# Reading a nanobody interface, edit by edit

The target is a bacterial DUF433 domain-containing protein.

Target sequence: MSRPPRILRKPGVCGGDACVRGTRIPVWTLVRMRQLGVPEAEILRSYPSLRAADLAHAWTYAEAHREQIEQAIRENEEDE

Starting nanobody, numbered sequentially rather than by an antibody scheme: QVQLQESGGGLVQPGGSLRLSCAASGFTFKFRDMYWVRQAPEKGLEWVSTIRQLSGKTLYKDSVKGRFTVSRDNAKNTLYLQMNSLKPEDAAQYYCATSSMNPDTSLYRGQGTQVTVSS

The two are predicted to dock like this:
Amino acid sequence: MSRPPRILRKPGVCGGDACVRGTRIPVWTLVRMRQLGVPEAEILRSYPSLRAADLAHAWTYAEAHREQIEQAIRENEEDE
Amino acid sequence: QVQLQESGGGLVQPGGSLRLSCAASGFTFKFRDMYWVRQAPEKGLEWVSTIRQLSGKTLYKDSVKGRFTVSRDNAKNTLYLQMNSLKPEDAAQYYCATSSMNPDTSLYRGQGTQVTVSS
Repeated sequence: MSRPPRILRKPGVCGGDACVRGTRIPVWTLVRMRQLGVPEAEILRSYPSLRAADLAHAWTYAEAHREQIEQAIRENEEDE
Repeated sequence: QVQLQESGGGLVQPGGSLRLSCAASGFTFKFRDMYWVRQAPEKGLEWVSTIRQLSGKTLYKDSVKGRFTVSRDNAKNTLYLQMNSLKPEDAAQYYCATSSMNPDTSLYRGQGTQVTVSS
């Protein structure tokens, strides 16, 4: 029996962005926090619904989908 | 537990200004997008402004662009809305809000603060 993926991308969920399953926390947000130097322990304290395994899956997803995640960061974090 | 408390509403004449504040607690304020929404009589809840958690990028409903400025002070866990050039159509109960990180739960908001614009 396969387990559902921890990172989901569905239309209408998180605005279509890849999210941690069971949350509204997009992978691009977690990646951006990491880029800005936020330690994993602080991320986990700030989002009690996350587990350490969720972060590990988010990093693996981001490595496999670099352009998707970088585009999402640009669209949400940068001025036009 | 998420707690939001708005203040700074009042009665002003058209063209006047008000500054709303929202004190936040029970969550890591600096890592949450924050919103201002409002509700006028006989209308539903209306989005007014957004300020993003990481970049601080701001977004505004078209009808308030250039008149309203949203800001945040992450050290004080406080959200602000500076409202200039107020119009009668801006009169409403104003709420600060943040989204739930659980997809089964809707928006968290405070009790609101009343803004009245009259001659």

All the structures and binding effects described here are computed predictions, not laboratory measurements.

## Across the three binding loops

Introducing tyrosine in place of Phe31, aspartate in place of Pro103 and glutamate in place of Thr105 into the binder increases its predicted affinity. In CDR1, Tyr31 keeps the old ring's contacts with target Met33, Val38, Glu42 and Ser46 and the backbone hydrogen bond to Tyr47, while adding a hydrogen bond to Glu42. In CDR3, Asp103 stays against target Gly22 and Thr23 but lets go of Arg24, and binder Glu105 trades a backbone hydrogen bond to that arginine for packing and a salt bridge. The pose also shifts, so no single edit can take the credit. This mutant becomes the baseline, the best design so far, on which further edits are made and judged.

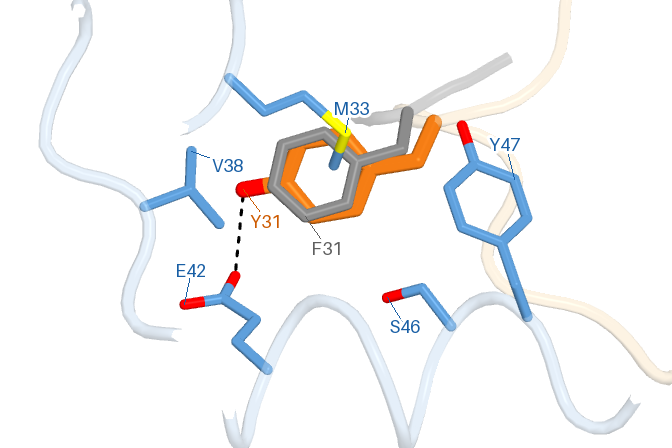
Tyrosine (orange) in place of binder Phe31 (gray), with target Met33, Val38, Glu42, Ser46 and Tyr47 in blue. Each close-up shows one of several predicted models, with close polar atoms joined by dashes; a bond that most other predictions lack is treated as absent in the text.

A change is made to the binder: threonine in place of Ser55. The predicted outcome is a decline in binding. This CDR2 serine nestles against target Glu77, hydrogen bonding through both backbone and side chain. Threonine keeps a hydroxyl, but its extra methyl group may crowd the site. The mutant cannot be placed reliably enough to check, and serine stays.

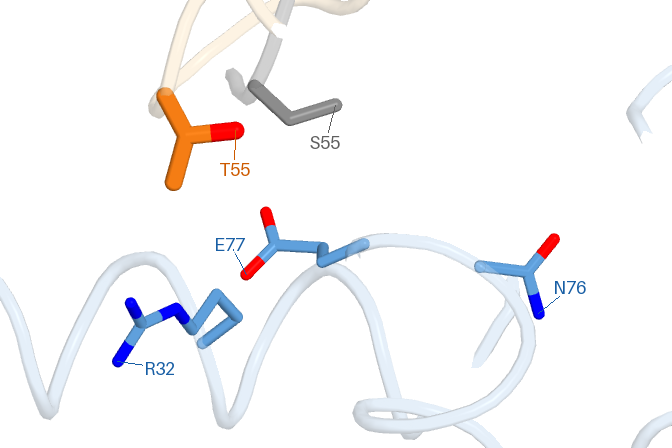
Threonine in place of binder Ser55, with target Arg32, Asn76 and Glu77.

There is reason to expect that valine in place of Leu107 makes binding neither stronger nor weaker. The shorter CDR3 side chain gives up leucine's contact with target Ile7, while binder Asp103 gains a backbone-to-backbone hydrogen bond with target Gly22. Either the hydrophobic contact is worth little or the changes cancel. The baseline keeps leucine.

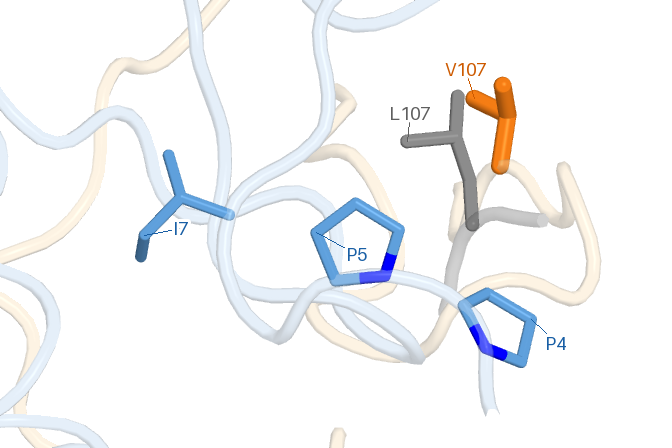
Valine in place of binder Leu107, with target Pro4, Pro5 and Ile7.

Where the binder takes leucine in place of Tyr31, tyrosine in place of Asp103 and methionine in place of Leu107, its predicted affinity falls sharply. The edits remove the ring that lies against target Met33 and Val38, add bulk beside Gly22 and Thr23, and alter the side chain touching Ile7. With no dependable model of the complex, their effects cannot be separated. None is kept.

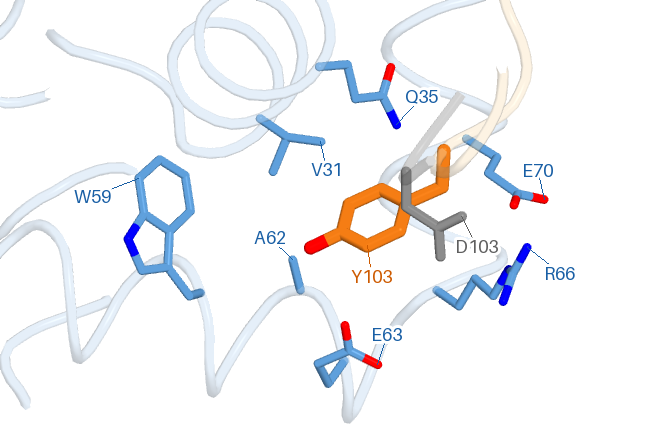
Tyrosine in place of binder Asp103, with the old binder laid onto the new pose and target residues including Gln35, Trp59 and Arg66.

## Around target Arg24 and Tyr47

Introducing glutamate in place of Ser99 into CDR3 increases predicted affinity. Serine only grazes target Arg24, and glutamate has no consistent partner in this model, so its direct contacts do not explain the gain. Binder Asp103 does pick up the backbone bond with target Gly22, but that also appeared in the Val107 mutant without benefit. Extra negative charge near the arginine is a plausible cause. Glu99 joins the baseline.

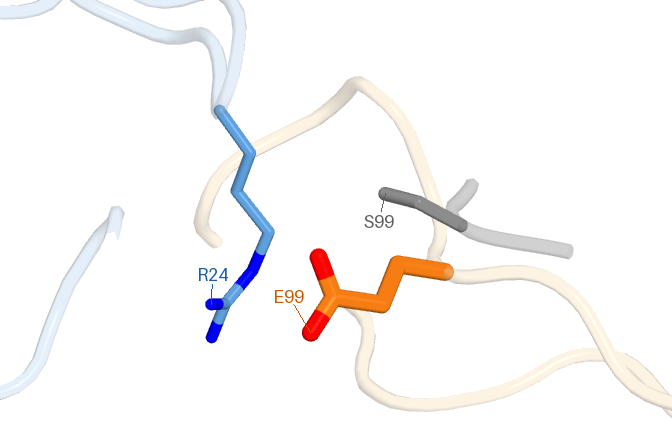
Glutamate in place of binder Ser99, with target Arg24.

The next edit is alanine in place of the binder's Arg32, and the computed outcome is a decline in binding. This CDR1 arginine merely brushes target Tyr47. Alanine loses that touch, and the bond between binder Asp103 and target Gyau22 disappears too. The arginine may help support the neighbouring loop, and it is retained.

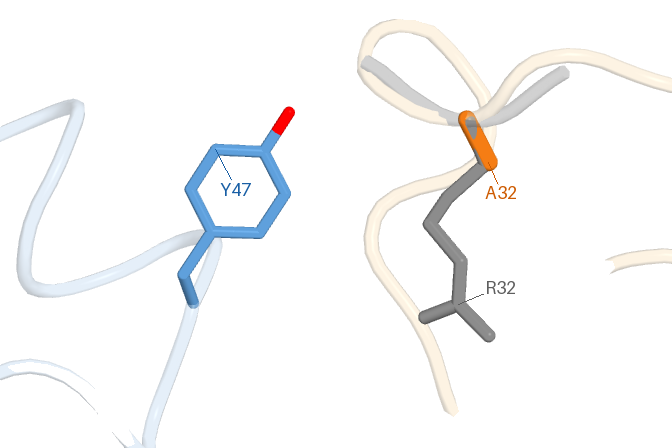
Alanine in place of binder Arg32, with target Tyr47.

## CDR2 and the target's helices

There is reason to expect that threonine in place of Leu54 makes binding much weaker. The binder's leucine rests against the target's helical Arg32 and Met33, whose long side chains offer nonpolar surface. Threonine is shorter and more polar, so it probably cannot cover that patch, though the mutant's pose is uncertain. Leu54 stays.

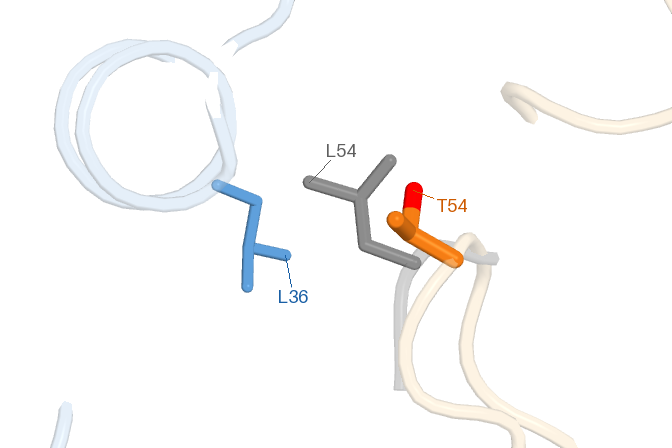
Threonine in place of binder Leu54, with the old binder laid onto the new pose and target Leu36 drawn.

With aspartate in place of Thr28, leucine in place of Tyr31 and isoleucine in place of Ser55, the binder's modelled affinity drops steeply. In the baseline, Thr28 leans on target Ser46, and the other two residues hydrogen bond to target Glu42 and Glu77 respectively. Leucine and isoleucine have no hydroxyl to offer those carboxylates, and the new aspartate might be repelled by Glu42. No trustworthy pose emerges, and all three edits are discarded.

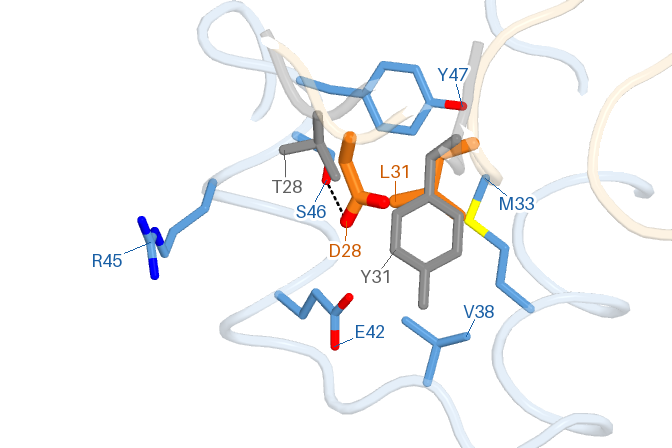
Leucine in place of binder Tyr31 and aspartate in place of Thr28, with target Met33, Val38, Glu42, Arg45, Ser46 and Tyr47.

Introducing tyrosine in place of Ser55 greatly decreases the binder's predicted affinity and leaves its placement unresolved. Like threonine, tyrosine carries a hydroxyl, but here it sits at the far end of a large ring. Together these single edits suggest that the close fit against target Glu77 depends on serine's small size. The baseline is unchanged.

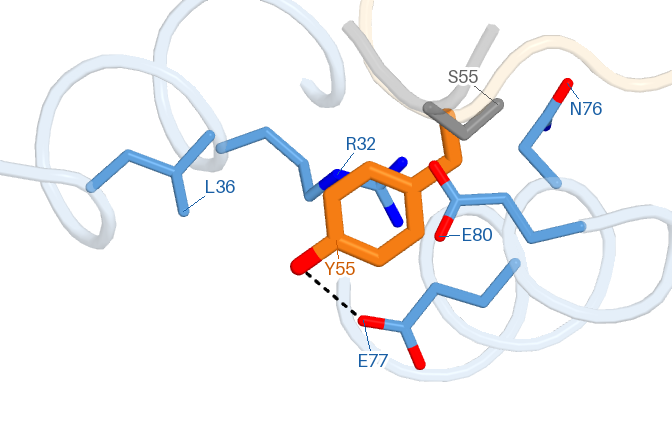
Tyrosine in place of binder Ser55, with target Arg32, Leu36, Asn76, Glu77 and Glu80.

## Polar contacts around the interface

Two changes are made to the binder: lysine in place of Arg52 and aspartate in place of Asn102. The predicted outcome is an improvement in binding. In CDR2, Lys52 preserves the hydrogen bond to target Asn76 and also settles against that residue. In CDR3, asparagine only skims target Gly22, Thr23, Arg24 and Ser49, whereas aspartate, a good acceptor, forms a hydrogen bond with Ser49. Either edit or both could be responsible, and both are carried forward.

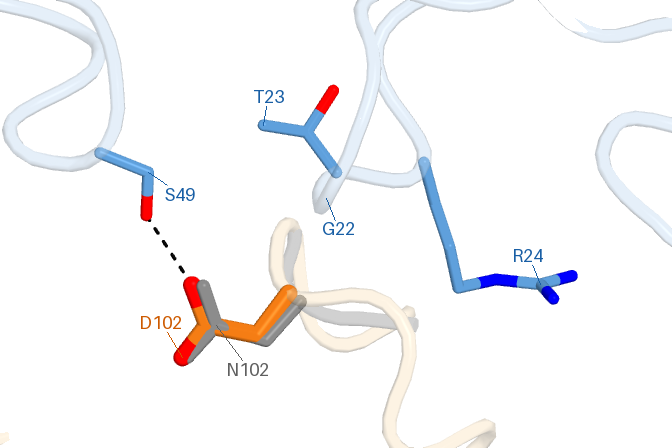
Aspartate in place of binder Asn102, with target Gly22, Thr23, Arg24 and Ser49.

Histidine in place of the binder's Asp103 is expected to leave binding about the same. Histidine still lies against target Gly22, but loses the backbone hydrogen bond to it and the contact with Thr23. In this baseline, neither those interactions nor a negative charge at position 103 appears essential. Aspartate remains.

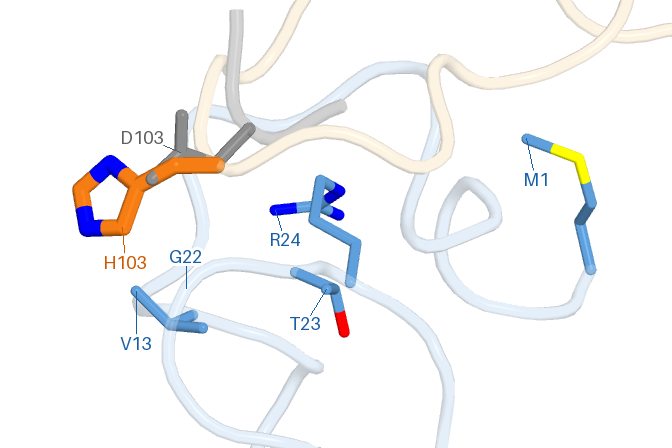
Histidine in place of binder Asp103, with target Met1, Val13, Gly22, Thr23 and Arg24.

Where the binder has glutamine in place of Tyr31 and arginine in place of Ser55, its predicted affinity plunges. Glutamine can hydrogen bond but lacks a broad ring to cover target Met33 and Val38. Arginine complements the charge of target Glu77, yet is probably too long for the space serine occupies. The complex is too uncertain to show which matters more, and neither edit is adopted.

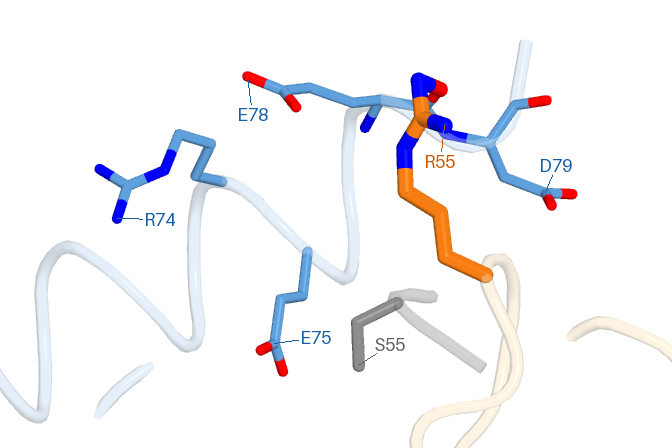
Arginine in place of binder Ser55, with the old binder laid onto the new pose and target Arg74, Glu75, Glu78 and Asp79 drawn.

Introducing serine in place of Thr28, leucine in place of Glu99 and proline in place of Asp103 greatly decreases computed affinity. In the current baseline, binder Glu99 forms a salt bridge with target Arg24, which leucine cannot make. Proline lacks the backbone NH that could bond to target Gly22, and serine trims the side chain touching target Ser46. Any of these could contribute, but there is no firm pose to inspect. The mutant is set aside.

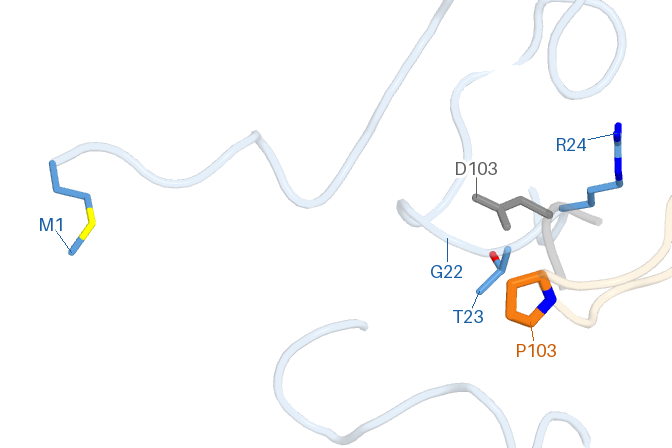
Proline in place of binder Asp103, with target Met1, Gly22, Thr23 and Arg24.

Three changes are made to the binder: arginine in place of Tyr31, leucine in place of Asp102 and aspartate in place of Glu105. The predicted outcome is a large decline in binding, with no reliable bound arrangement. Arginine brings charge to a partly hydrophobic patch, and leucine cannot keep the hydrogen bond to target Ser49. Binder Glu105 by now has only glancing contact with target Arg24, so the cost of shortening it is unclear. The baseline stands.

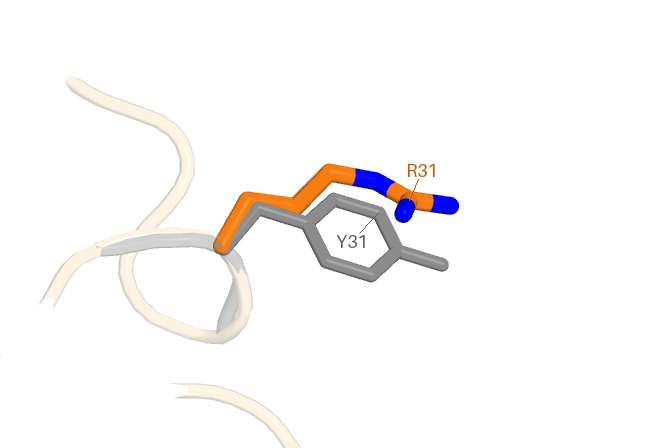
Arginine in place of binder Tyr31, with the old binder laid onto the new pose and no target residue near enough to draw.

There is reason to expect that methionine in place of Lys52 makes binding far weaker. Methionine is similarly long and flexible, but lacks the charged tip that donates a hydrogen bond to target Asn76. Arginine and lysine both make that bond, which suggests that a donor or a positive charge matters here, although the mutant's own contacts are unresolved. The binder keeps lysine.

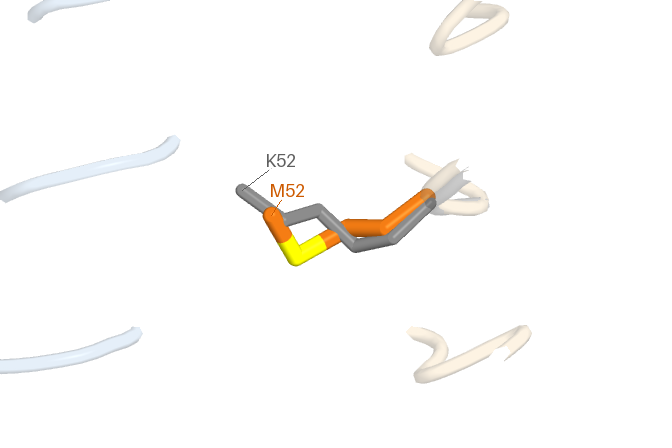
Methionine in place of binder Lys52, with the old binder laid onto the new pose and no target residue within drawing range.

## CDR3 along the target's Arg24 loop

With aspartate in place of Leu107, the binder's predicted affinity climbs sharply. Leucine has no lasting target contact in this baseline, and aspartate itself only just reaches target Arg24. The larger changes lie elsewhere in CDR3: binder Ser100 and Asp102 gain backbone hydrogen bonds to that arginine, and binder Asp103 gains a salt bridge with target Lys10. Since valine at position 107 made little difference, simply removing leucine seems an unlikely explanation. The negative charge may instead help the loop settle around Arg24. Asp107 enters the baseline.

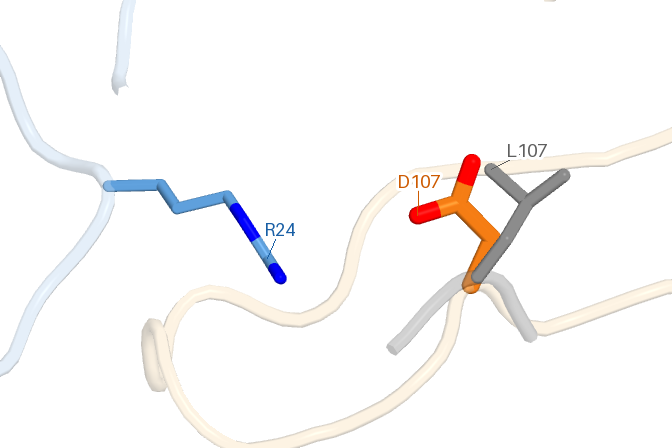
Aspartate in place of binder Leu107, with target Arg24.

Introducing aspartate in place of Ser100 and valine in place of Met101 greatly decreases predicted affinity. Both positions keep their backbone bonds with target Arg24, and valine still touches target Ile25 and Tyr47, so the local contacts do not explain the loss. Further along, binder Asp102 loses its bond to Arg24, and binder Asp103 loses its links to target Lys10 and the Gly22 backbone. Binder Asp102, Asp104 and Ser106 gain contacts with target Ser49, Lys10 and Arg24 respectively. The rearranged loop may be a poorer fit, and neither edit is kept.

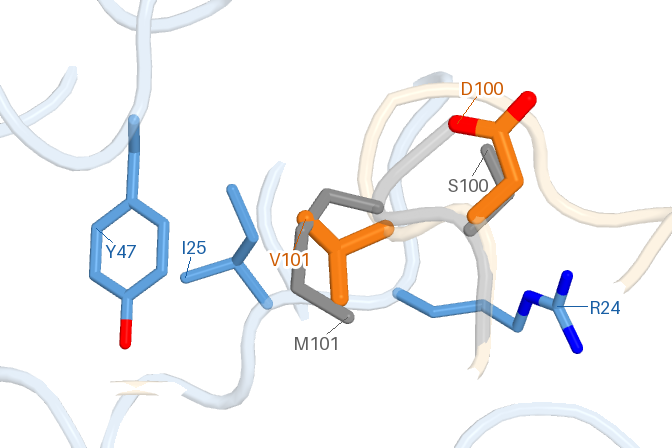
Valine in place of binder Met101 and aspartate in place of Ser100, with target Arg24, Ile25 and Tyr47.

The binder next receives glutamate in place of Asp103, and the modelled outcome is essentially no change in binding. The longer acid preserves the salt bridge with target Lys10, the packing against Gly22 and Thr23, and the backbone bonds to Gly22 and Arg24. Binder Asp102 loses its hydrogen bond to target Ser49 at no evident net cost. The baseline retains Asp103.

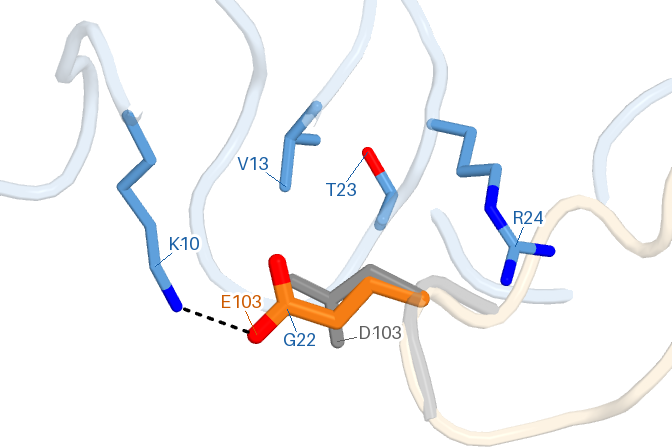
Glutamate in place of binder Asp103, with target Lys10, Val13, Gly22, Thr23 and Arg24.

There is reason to expect that asparagine in place of Lys30, aspartate in place of Ser100 and threonine in place of Met101 make binding much weaker. Asparagine cannot reproduce the CDR1 lysine's salt bridge with target Glu42, and threonine offers less nonpolar surface to target Ile25 and Tyr47. The pose is doubtful, and because both mutants that shorten binder Met101 also carry Asp100, the blame cannot be divided. These edits are dropped.

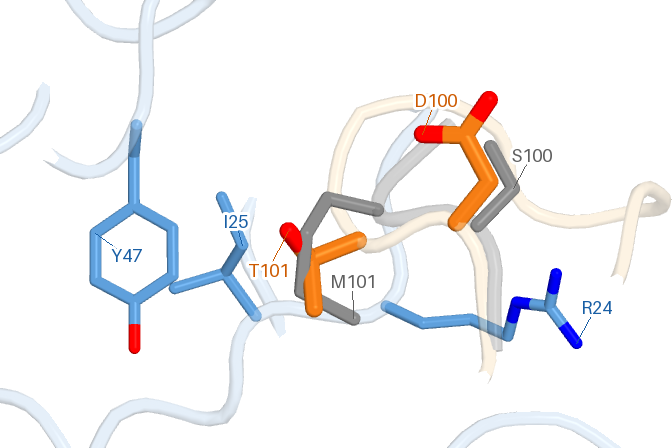
Threonine in place of binder Met101 and aspartate in place of Ser100, with target Arg24, Ile25 and Tyr47.

## The whole interface

The best design overall is the baseline carrying Tyr31, Lys52, Glu99, Asp102, Asp103, Glu105 and Asp107. It is predicted to bind far better than the starting nanobody, and its interface is modelled with confidence.

Its sequence: QVQLQESGGGLVQPGGSLRLSCAASGFTFKYRDMYWVRQAPEKGLEWVSTIKQLSGKTLYKDSVKGRFTVSRDNAKNTLYLQMNSLKPEDAAQYYCATESMDDDESDYRGQGTQVTVSS

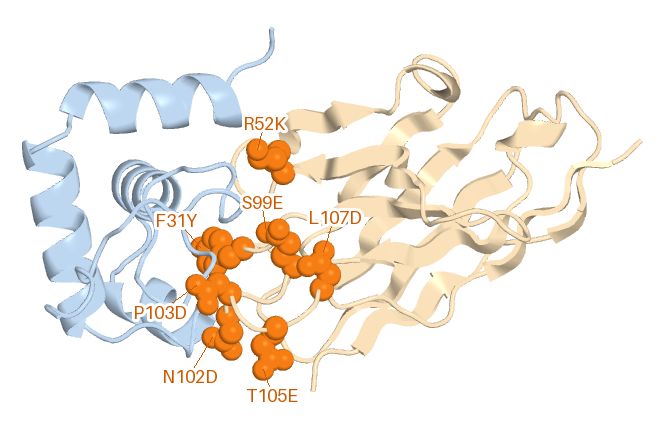
The whole final complex, with the target in pale blue, the binder in pale orange and the side chains that differ from the start as orange spheres.

In CDR1, the predictions favor an aromatic ring at position 31, covering target Met33 and Val38, with tyrosine also bonding to Glu42. Every mutant lacking the ring fares far worse, though each carries other edits too. Binder Thr28 and Lys30 add contacts with target Ser46 and Glu42, and the binder's Arg32 is preferred over alanine.

In CDR2, single edits give the clearest guidance. The predictions favor a positively charged hydrogen bond donor at 52 for target Asn76, a hydrophobic leucine at 54 against target Arg32, Met33 and Leu36, and a small serine at 55 for target Glu77.

In CDR3, they favor an acidic loop whose backbone hydrogen bonds to target Arg24, with binder Met101 resting on target Ile25 and Tyr47. Glu99 and Asp107 each help as single edits, while binder position 103 tolerates histidine or glutamate. Negative charge is no guarantee, however, as the Asp100 mutants show. The predictions argue against replacing the binder's Ser100 and Met101 together, giving up the ring at 31, removing the polar tip at 52, putting a short polar residue at 54, or enlarging the serine at 55.